The target was the bacterial penicillin-binding protein activator LpoB.

Target sequence: MKQASLKKIYAVVVLALICGCYPRANWKKDYDYKSLRTFAVAKMDSPENYASAGGAVRDMISKYLIESGIKVVDSAVFDKMLLHTDMKSDAIFAQIGGLAGADAILDGSVFRCQEEKEERVYYTGTDGKLGYETAFYNAKVDITLRLIDVKTGEIVWVNSDSYESFDIRHTMESAVYTTMRPLKKLLLN

Starting minibinder sequence: DNHIFAKTQDGSAFRLKDGKVYEYPSPYADPDSGKLIATIDTSGADRAEAKQMLAEVIAEYIKAQQ

Folding the sequences together gives this model.
Amino acid sequence: MKQASLKKIYAVVVLALICGCYPRANWKKDYDYKSLRTFAVAKMDSPENYASAGGAVRDMISKYLIESGIKVVDSAVFDKMLLHTDMKSDAIFAQIGGLAGADAILDGSVFRCQEEKEERVYYTGTDGKLGYETAFYNAKVDITLRLIDVKTGEIVWVNSDSYESFDIRHTMESAVYTTMRPLKKLLLN
Amino acid sequence: DNHIFAKTQDGSAFRLKDGKVYEYPSPYADPDSGKLIATIDTSGADRAEAKQMLAEVIAEYIKAQQ
């Protein structure tokens, strides 16, 4: 990515400024996303402090795809096929994905998964009368995803998002929804 | 984005996002379904200050409902 990537960088920056949002998604122009019918969802990397995060997010992505009418390869079958290789690369993922019957592979990382301990704040009125208790909860999840074409081994779509909400499960589900929504539009629209 | 989430003992839930305070019927409600109840100036506030501001808005809102 040298002189051509500099022009692409300018185009991405201009589009982000026009839309008024952060450039989180990048996708290959003129790729036929609508031809993709069956996905394999790879194991997701987890952050050190939350080893189960990748598995939970993987399941939520699979559910999102199934609910959107997209077929998903059996994760146990896909994982078993990957165990027969000593190294991972996009080309190897493409070969394994194709053998498993997928048109594309989704993989990625949960790079933050944090829960804030409950904090209680007690607010007393100006006259010192009856106070009011407010409890704070917070969960934060950051994910990044990429889509790999099994025929070419090429990364054709990438997105990242972060979400905060009341509890960790809801936050994971919402982070998946917001990260996947731009891809769903490419797949179905 | 610094979002701050709170709930009351009666189970109402609130969210502060970019100076806007939203109310929800429960902590499990869809974040996009919130009712805007207040706008406050959180510029320059750290997280602890923003939590205190949110607690004050919630208390005033609940009192106004009674």
């Amino acid at each position: 990515m040298k002189q051509a990537s500099l022009k692409k960088i300018y185009a991405v920056v201009v589009l982000a400024l026009i839309c008024g949002c952060y450039p989180r998604a990048n996708w290959k122009k003129d790729y036929d996303y609508k031809s993709l019918r069956t996905f394999a969802v790879a194991k997701m990397d987890s952050p050190e402090n939350y080893a189960s995060a990748g598995g939970a997010v993987r399941d939520m992505i699979s559910k999102y795809l199934i609910e959107s009418g997209i077929k998903v390869v059996d994760s146990a079958v896909f994982d078993k096929m990957l165990l027969h290789t000593d190294m991972k690369s996009d080309a190897i993922f493409a070969q394994i994905g194709g053998l498993a019957g997928a048109d594309a592979i989704l993989d990625g990382s949960v790079f933050r998964c944090q829960e804030e301990k409950e904090e209680r704040v007690y607010y007393t009125g100006t006259d010192g009368k009856l106070g009011y208790e407010t409890a704070f909860y917070n969960a934060k999840v950051d994910i990044t995803l990429r889509l790999i074409d099994v025929k070419t081994g090429e990364i054709v779509w990438v997105n990242s998002d972060s979400y905060e909400s009341f509890d960790i499960r809801h936050t994971m589900e919402s982070a998946v929804y917001t990260t996947m929504r731009p891809l769903k539009k490419l797949l179905l629209n | 984005d610094n979002h701050i989430f709170a709930k009351t003992q009666d189970g109402s839930a609130f969210r502060l996002k970019d100076g806007k305070v939203y109310e929800y019927p429960s902590p499990y409600a869809d974040p996009d379904s919130g009712k805007l109840i207040a706008t406050i100036d959180t510029s320059g506030a750290d997280r602890a200050e923003a939590k205190q501001m949110l607690a004050e808005v919630i208390a005033e809102y609940i009192k106004a409902q009674q």

All structures and binding effects described here were computed, and none was measured.

The first step was L54->M + E56->K, both in the binder's helix. Neither original residue had assignable contacts, because the starting design could not be placed reliably on LpoB. The pair was predicted to boost binding greatly and became the parent sequence. The binder now had a defined position, with M54 against target F136 and K56 along target Y123. Long, flexible side chains plausibly suited these aromatic rings, although the gain could not be divided between the mutations.

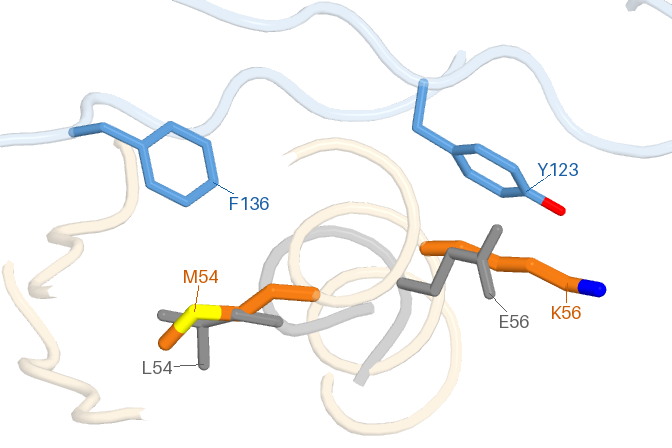
L54->M + E56->K near target Y123 and F136, with old side chains in gray, new ones in orange and target residues in blue. Only one of the repeated predictions is pictured each time, with dashes for its possible hydrogen bonds; the description keeps to bonds found in a majority of the models.

Next, K56->R replaced the lysine lying on target Y123. Computed binding was essentially unchanged, and the parent kept lysine. Arginine rested on the same ring, and binder E60 gained a hydrogen bond to that tyrosine with no evident benefit. Either long, positively charged side chain seemed adequate here.

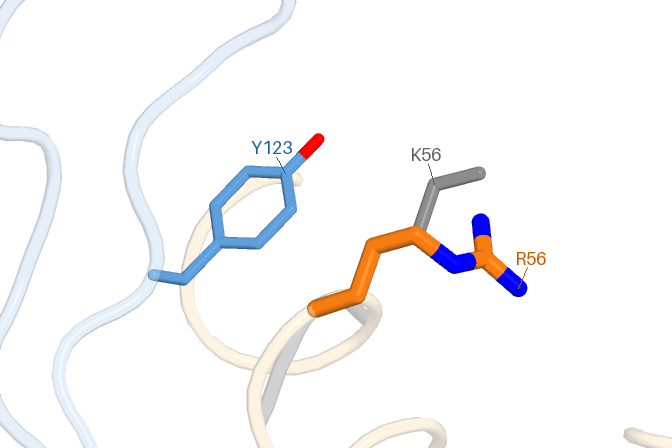
K56->R beside target Y123.

Farther along the helix, K63->E reversed the charge of a residue with no consistent target partner. The mutation was computed to be favorable and was carried forward. E63 lay against target L130, while binder F5 shifted its packing from target N138 to Y137. No salt bridge appeared, so the benefit may have come from the glutamate's methylene groups extending the interface onto the leucine.

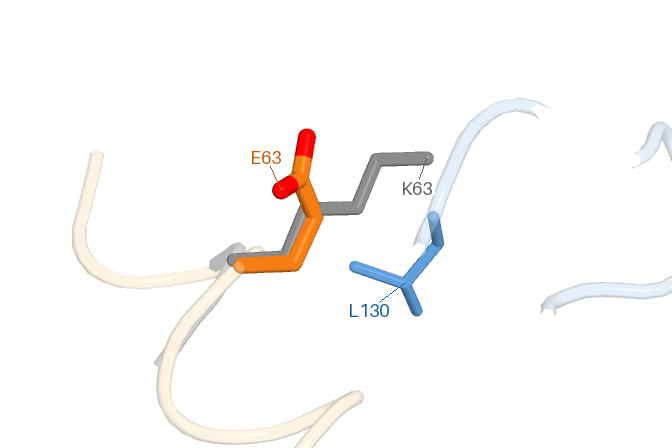
K63->E beside target L130.

K7->L altered the binder's first strand, where the lysine paired its backbone with target A135 and leaned on target Y137 and F166. Computed binding went down, and K7 stayed. Leucine preserved the backbone pairing and the Y137 contact but missed F166, and binder F5 lost its packing against Y137. A shorter, branched side chain probably fitted less well across these rings.

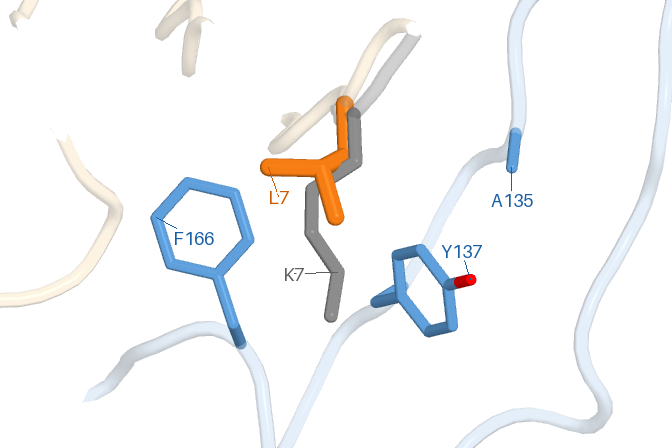
K7->L with target A135, Y137 and F166.

In the following loop, Q9->P replaced a glutamine that only grazed target E133. It came out behind in the prediction and was dropped. Proline sat more fully against E133, binder E63 gained hydrogen bonding to target T126, and binder F5 moved its packing from target Y137 back to N138. The added contacts did not explain the loss, though the rigid proline may have disturbed the neighboring strand.

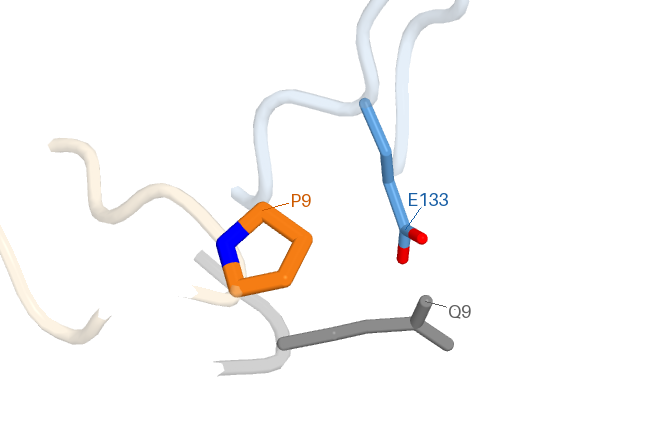
Q9->P next to target E133.

Y24->L + P27->K changed a third-strand tyrosine with no persistent target contact and a loop proline resting on target F166. Computed binding went up, and both mutations entered the parent sequence. L24 and K27 each met F166, and binder Y28 settled against target D167. At the binder's N terminus, N2 gained a hydrogen bond to target K140, as did the H3 backbone to target E164, while K7 let go of target Y137 and F166. A better fit around F166 seemed the likely cause, but neither mutation was tested alone.

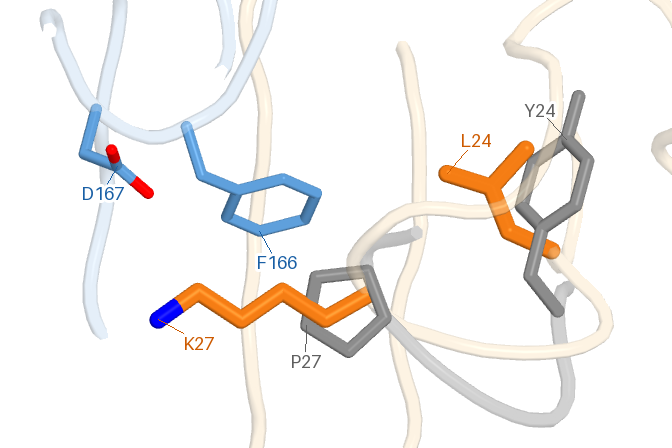
Y24->L + P27->K with target F166 and D167.

The next step, N2->H + H3->T, changed that N terminus. N2 had been hydrogen-bonded to target K140, while H3 bonded through its backbone to target N138 and E164 and also lay against E164. The prediction came out about level, so the parent was retained. The hydrogen bonds to K140 and E164 disappeared, but T3 kept the N138 bond and the E164 packing. The lost bonds apparently contributed little, as is common at an interface's edge.

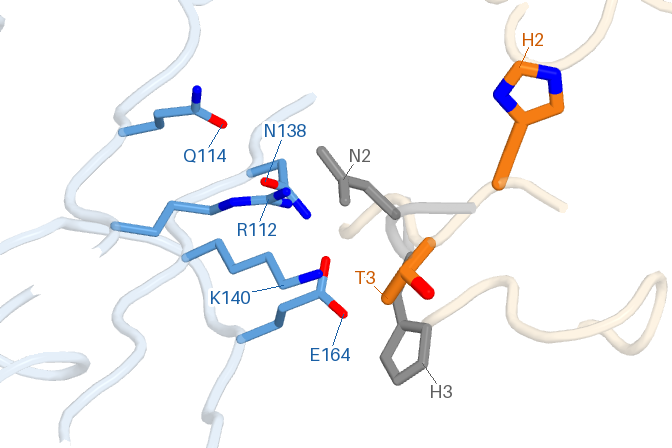
N2->H + H3->T among target R112, Q114, N138, K140 and E164.

I4->Y replaced a first-strand isoleucine seated against target F136. It was predicted to diminish binding and was set aside. The tyrosine merely brushed target E116, F136, Y137 and N138. Binder N2 and H3 lost hydrogen bonds and T8 left target Y132, although binder Q9 and E63 picked up contacts. The larger ring probably could not reproduce isoleucine's close fit against F136.

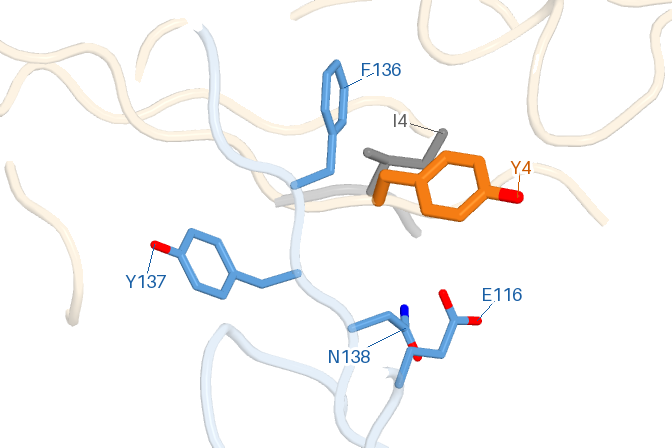
I4->Y with target E116, F136, Y137 and N138.

F14->Q + K27->L involved two neighbors of target F166: F14, in the second strand, touched it lightly, and K27 lay against it. Computed binding fell sharply, and the parent stood. No dependable model of the complex emerged. Since F14 had so little target contact, its ring may have been supporting the binder's own fold, but the leucine could also have been responsible.

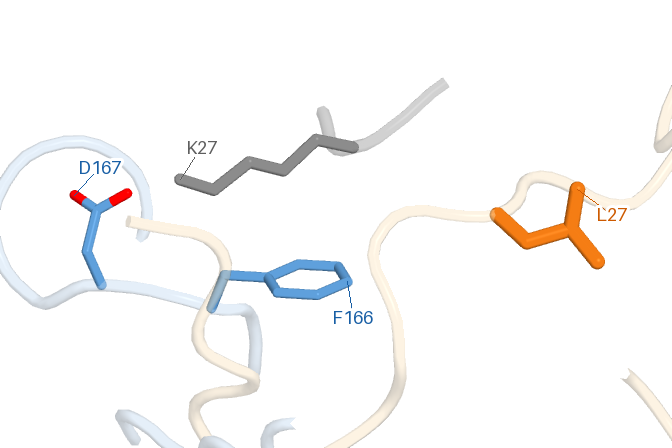
K27->L near target F166 and D167, with the variant superposed on the parent's pose.

Then came Y28->R + K56->M. Loop residue Y28 had hydrogen-bonded to target D167 and rested against both D167 and H170, while K56 lay on target Y123. The pair was computed to be unfavorable and was not kept. R28 touched and hydrogen-bonded to H170 but lost D167, despite their opposite charges, and M56 still met Y123. Losing D167 was a plausible cost, though removing the charge at binder position 56 may also have mattered.

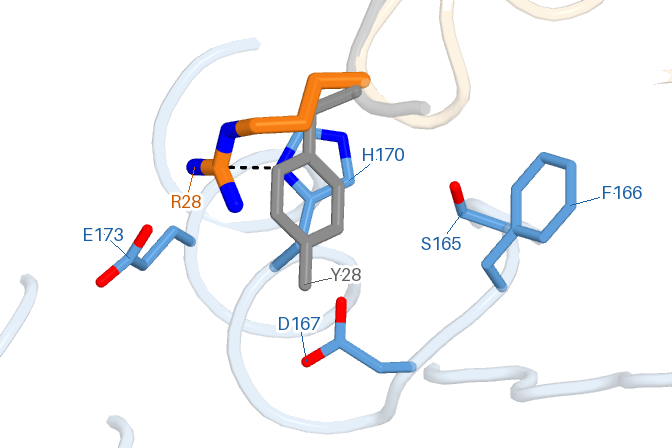
Y28->R with target S165, F166, D167, H170 and E173.

A55->E + I62->R put charges at two helix positions, where A55 had nestled against target V121 and F136 and I62 against target Y132. The variant came out far behind in the prediction and was discarded. E55 only skimmed target V121, T134 and F136, R62 found no stable partner, and binder D1 sat near the like-charged target E164. Charged groups were probably poor substitutes for the nonpolar packing on this face of the helix.

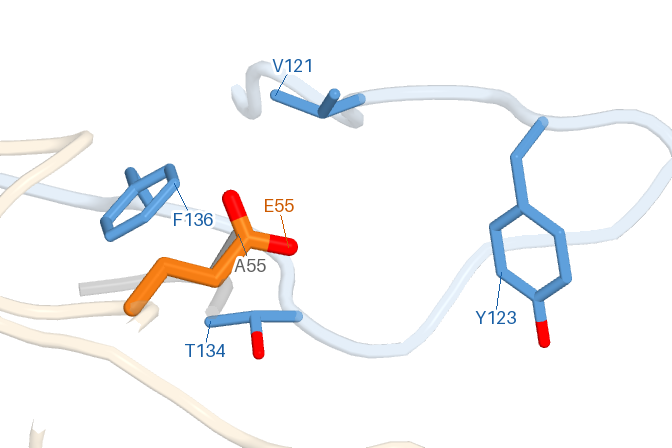
A55->E facing target V121, Y123, T134 and F136.

Also in the helix, K51->F + A59->V replaced a lysine that formed salt bridges with target E116 and E119 while touching F136, and an alanine set against target Y123 and Y132. This was predicted to diminish binding severely, so neither mutation was retained. The binder no longer docked convincingly. Phenylalanine could not form the salt bridges and valine may have crowded the tyrosines, and either could have accounted for the result.

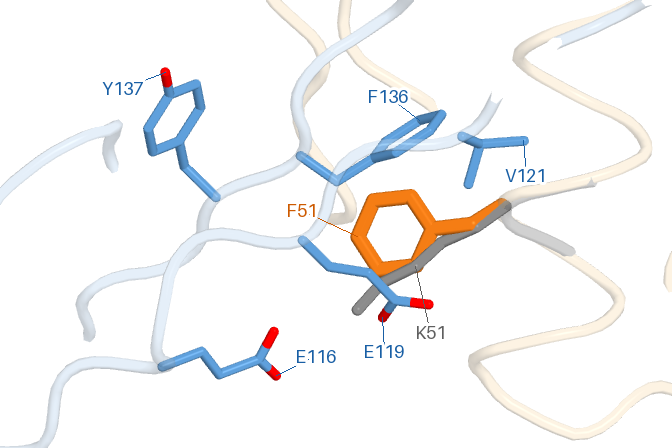
K51->F overlaid on the parent's pose, with target E116, E119, V121, F136 and Y137.

K51->Y + K56->M exchanged both the lysine bridging target E116 and E119 and the one on target Y123. Computed binding dropped steeply, and both lysines stayed. Again there was no trustworthy placement of the binder. Because M56 had been compatible with docking in an earlier step, suspicion fell mainly on position 51, where an aromatic ring could not complement the target's glutamates.

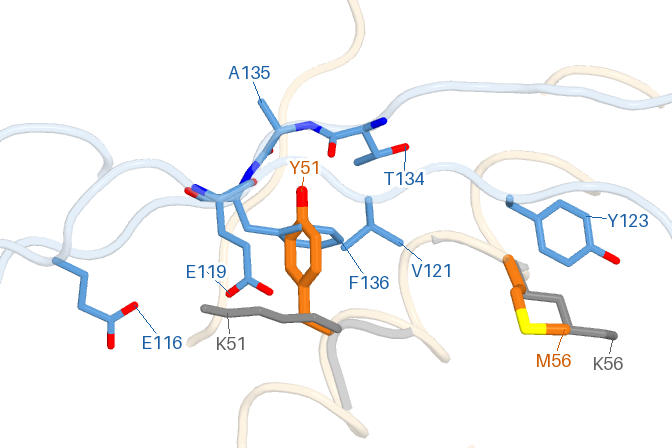
K51->Y + K56->M superposed on the parent's pose, with target E116, E119, V121, Y123, T134, A135 and F136.

Back in the first strand, A6->Q lengthened a side chain whose methyl group touched target F136. The mutation was computed to be strongly unfavorable and was rejected. This change alone left the binder without a well-defined binding mode. Position 6 lay between residues whose backbones paired with the target, so there was probably no room for a long polar side chain without separating the strands.

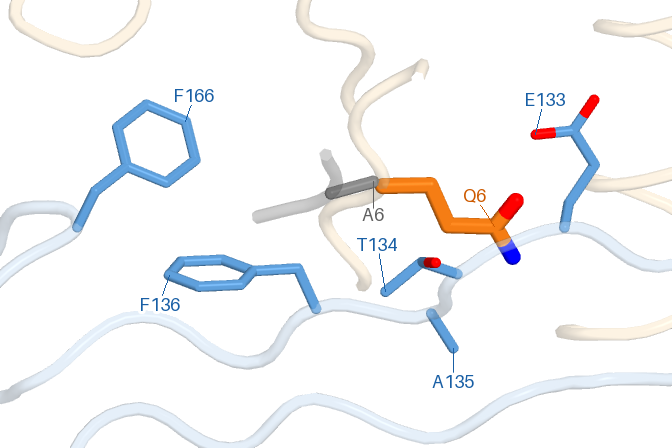
A6->Q with target E133, T134, A135, F136 and F166.

T8->V + A55->Y combined a strand position touching target Y132 with the helix alanine against target V121 and F136. It came out far behind the parent in the prediction and went no further. The binder shifted on the target: V8 now met F136, and Y55 lay against F136 and hydrogen-bonded to its backbone. Binder K56 lost target Y123, and N-terminal hydrogen bonds broke. The tyrosine's bulk may have displaced the helix, though its effect was not isolated.

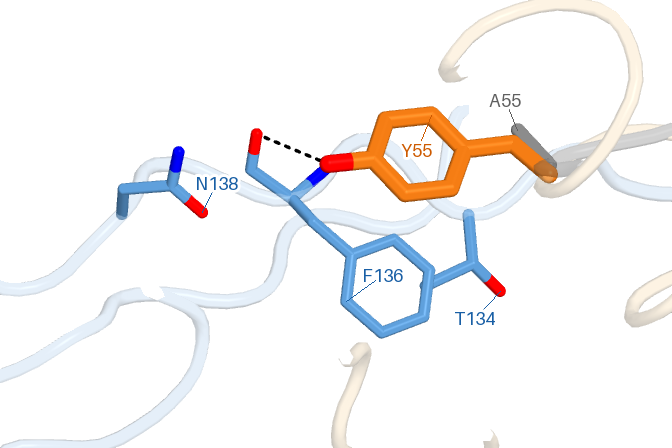
A55->Y near target T134, F136 and N138, with the parent binder superposed on the new pose.

K27->Y + K56->F substituted aromatic rings for the lysines lying on target F166 and Y123, respectively. Computed binding went down substantially, leaving the parent unchanged. Each ring kept its predecessor's partner and binder Q52 reached target V121, but binder Y28 lost its packing with target D167, as did E63 with target L130. The stiffer side chains may have loosened the fit nearby, although these modest changes hardly explained so large a loss.

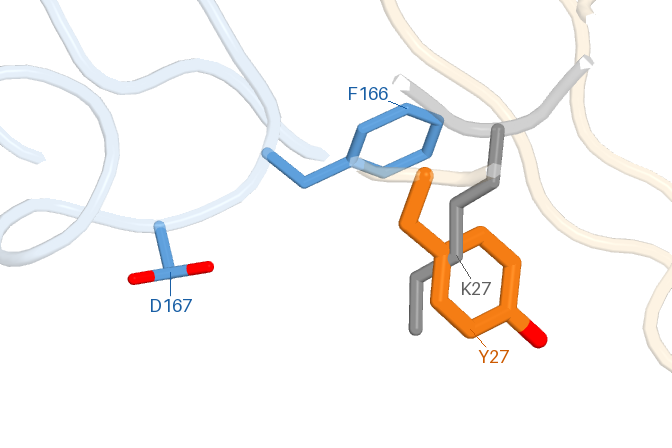
K27->Y beside target F166 and D167.

A6->S + A55->V made small additions to two alanines that contacted target F136, with A55 also touching target V121. The pair was computed to be highly unfavorable, and the alanines remained. No reliable bound arrangement was found. Together with the earlier substitutions at these positions, this suggested a fit around F136 too tight to accept much more than methyl groups.

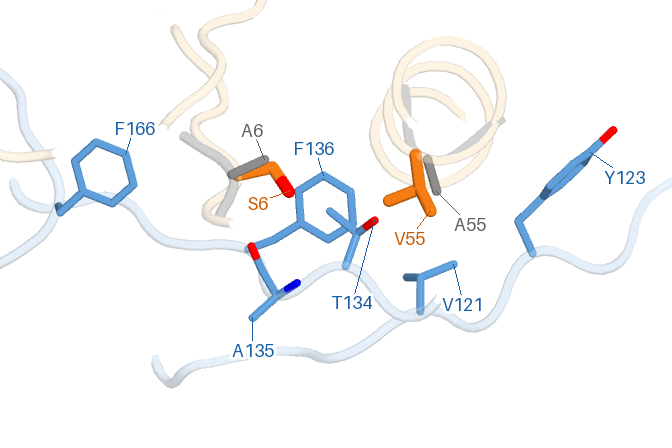
A6->S + A55->V overlaid on the parent's pose, with target V121, Y123, T134, A135, F136 and F166.

N2->S + F5->H changed the asparagine bonded to target K140 and a first-strand phenylalanine. F5 had paired its backbone with target Y137 and spread its ring across target Y137, E164, S165 and F166. The step was predicted to diminish binding greatly and was not adopted. S2 had no lasting partner. H5 kept the backbone pairing, touched target Y163, S165 and F166 and hydrogen-bonded to the E164 backbone, but lost the Y137 packing, while binder H3 came away from target N138 and E164. Since losing the K140 bond had been tolerated before, the more polar ring at position 5 was the likelier cause.

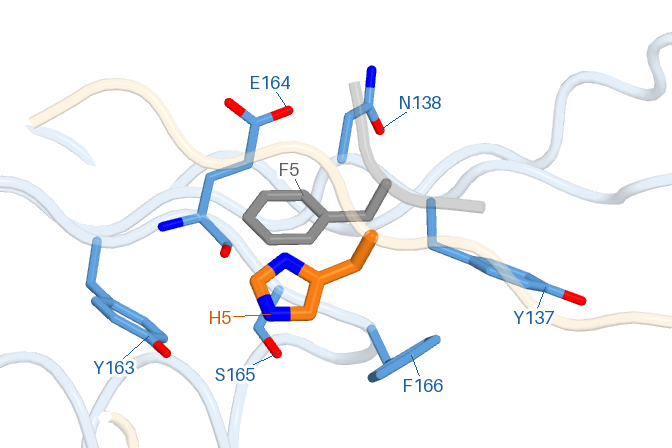
F5->H among target Y137, N138, Y163, E164, S165 and F166.

The best design overall carried Y24->L + P27->K + L54->M + E56->K + K63->E. It came out far ahead of the start in the prediction, with a confidently modelled interface.

Final sequence: DNHIFAKTQDGSAFRLKDGKVYELPSKYADPDSGKLIATIDTSGADRAEAKQMMAKVIAEYIEAQQ

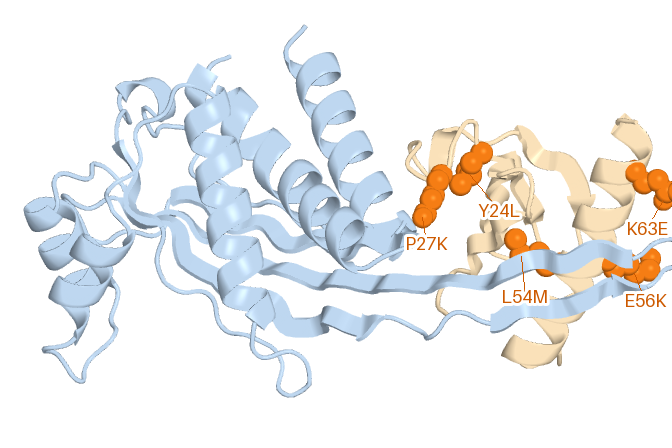
The final complex, with the target in pale blue, the binder in pale orange and side chains that differ from the start as orange spheres.

Taken together, the predictions favored a binder that paired its first strand with LpoB, through the backbones of F5 and K7 against target Y137 and A135, and fitted closely around the target's aromatic residues. Target F136 was best served by nonpolar I4 and M54 with small alanines at binder positions 6 and 55. Target F166 was surrounded by binder F5, L24 and K27, with Y28 reaching target D167 and H170. Along the helix, the predictions favored lysine at 51 for target E116 and E119, lysine or arginine at 56 for target Y123, nonpolar A59 and I62 by target Y132, and glutamate at 63 beside target L130.

The predictions disfavored tyrosine at binder position 4, glutamine at 6, leucine at 7 and proline at 9. With less certainty, because the mutations came in pairs, they also argued against enlarging A55, making F5 or F14 more polar, putting a charge at 28 or 62, or replacing the lysines at 27, 51 and 56 with aromatic rings. Positions 2 and 3 were more forgiving, and extra peripheral hydrogen bonds appeared to matter less to computed binding than close packing at the center.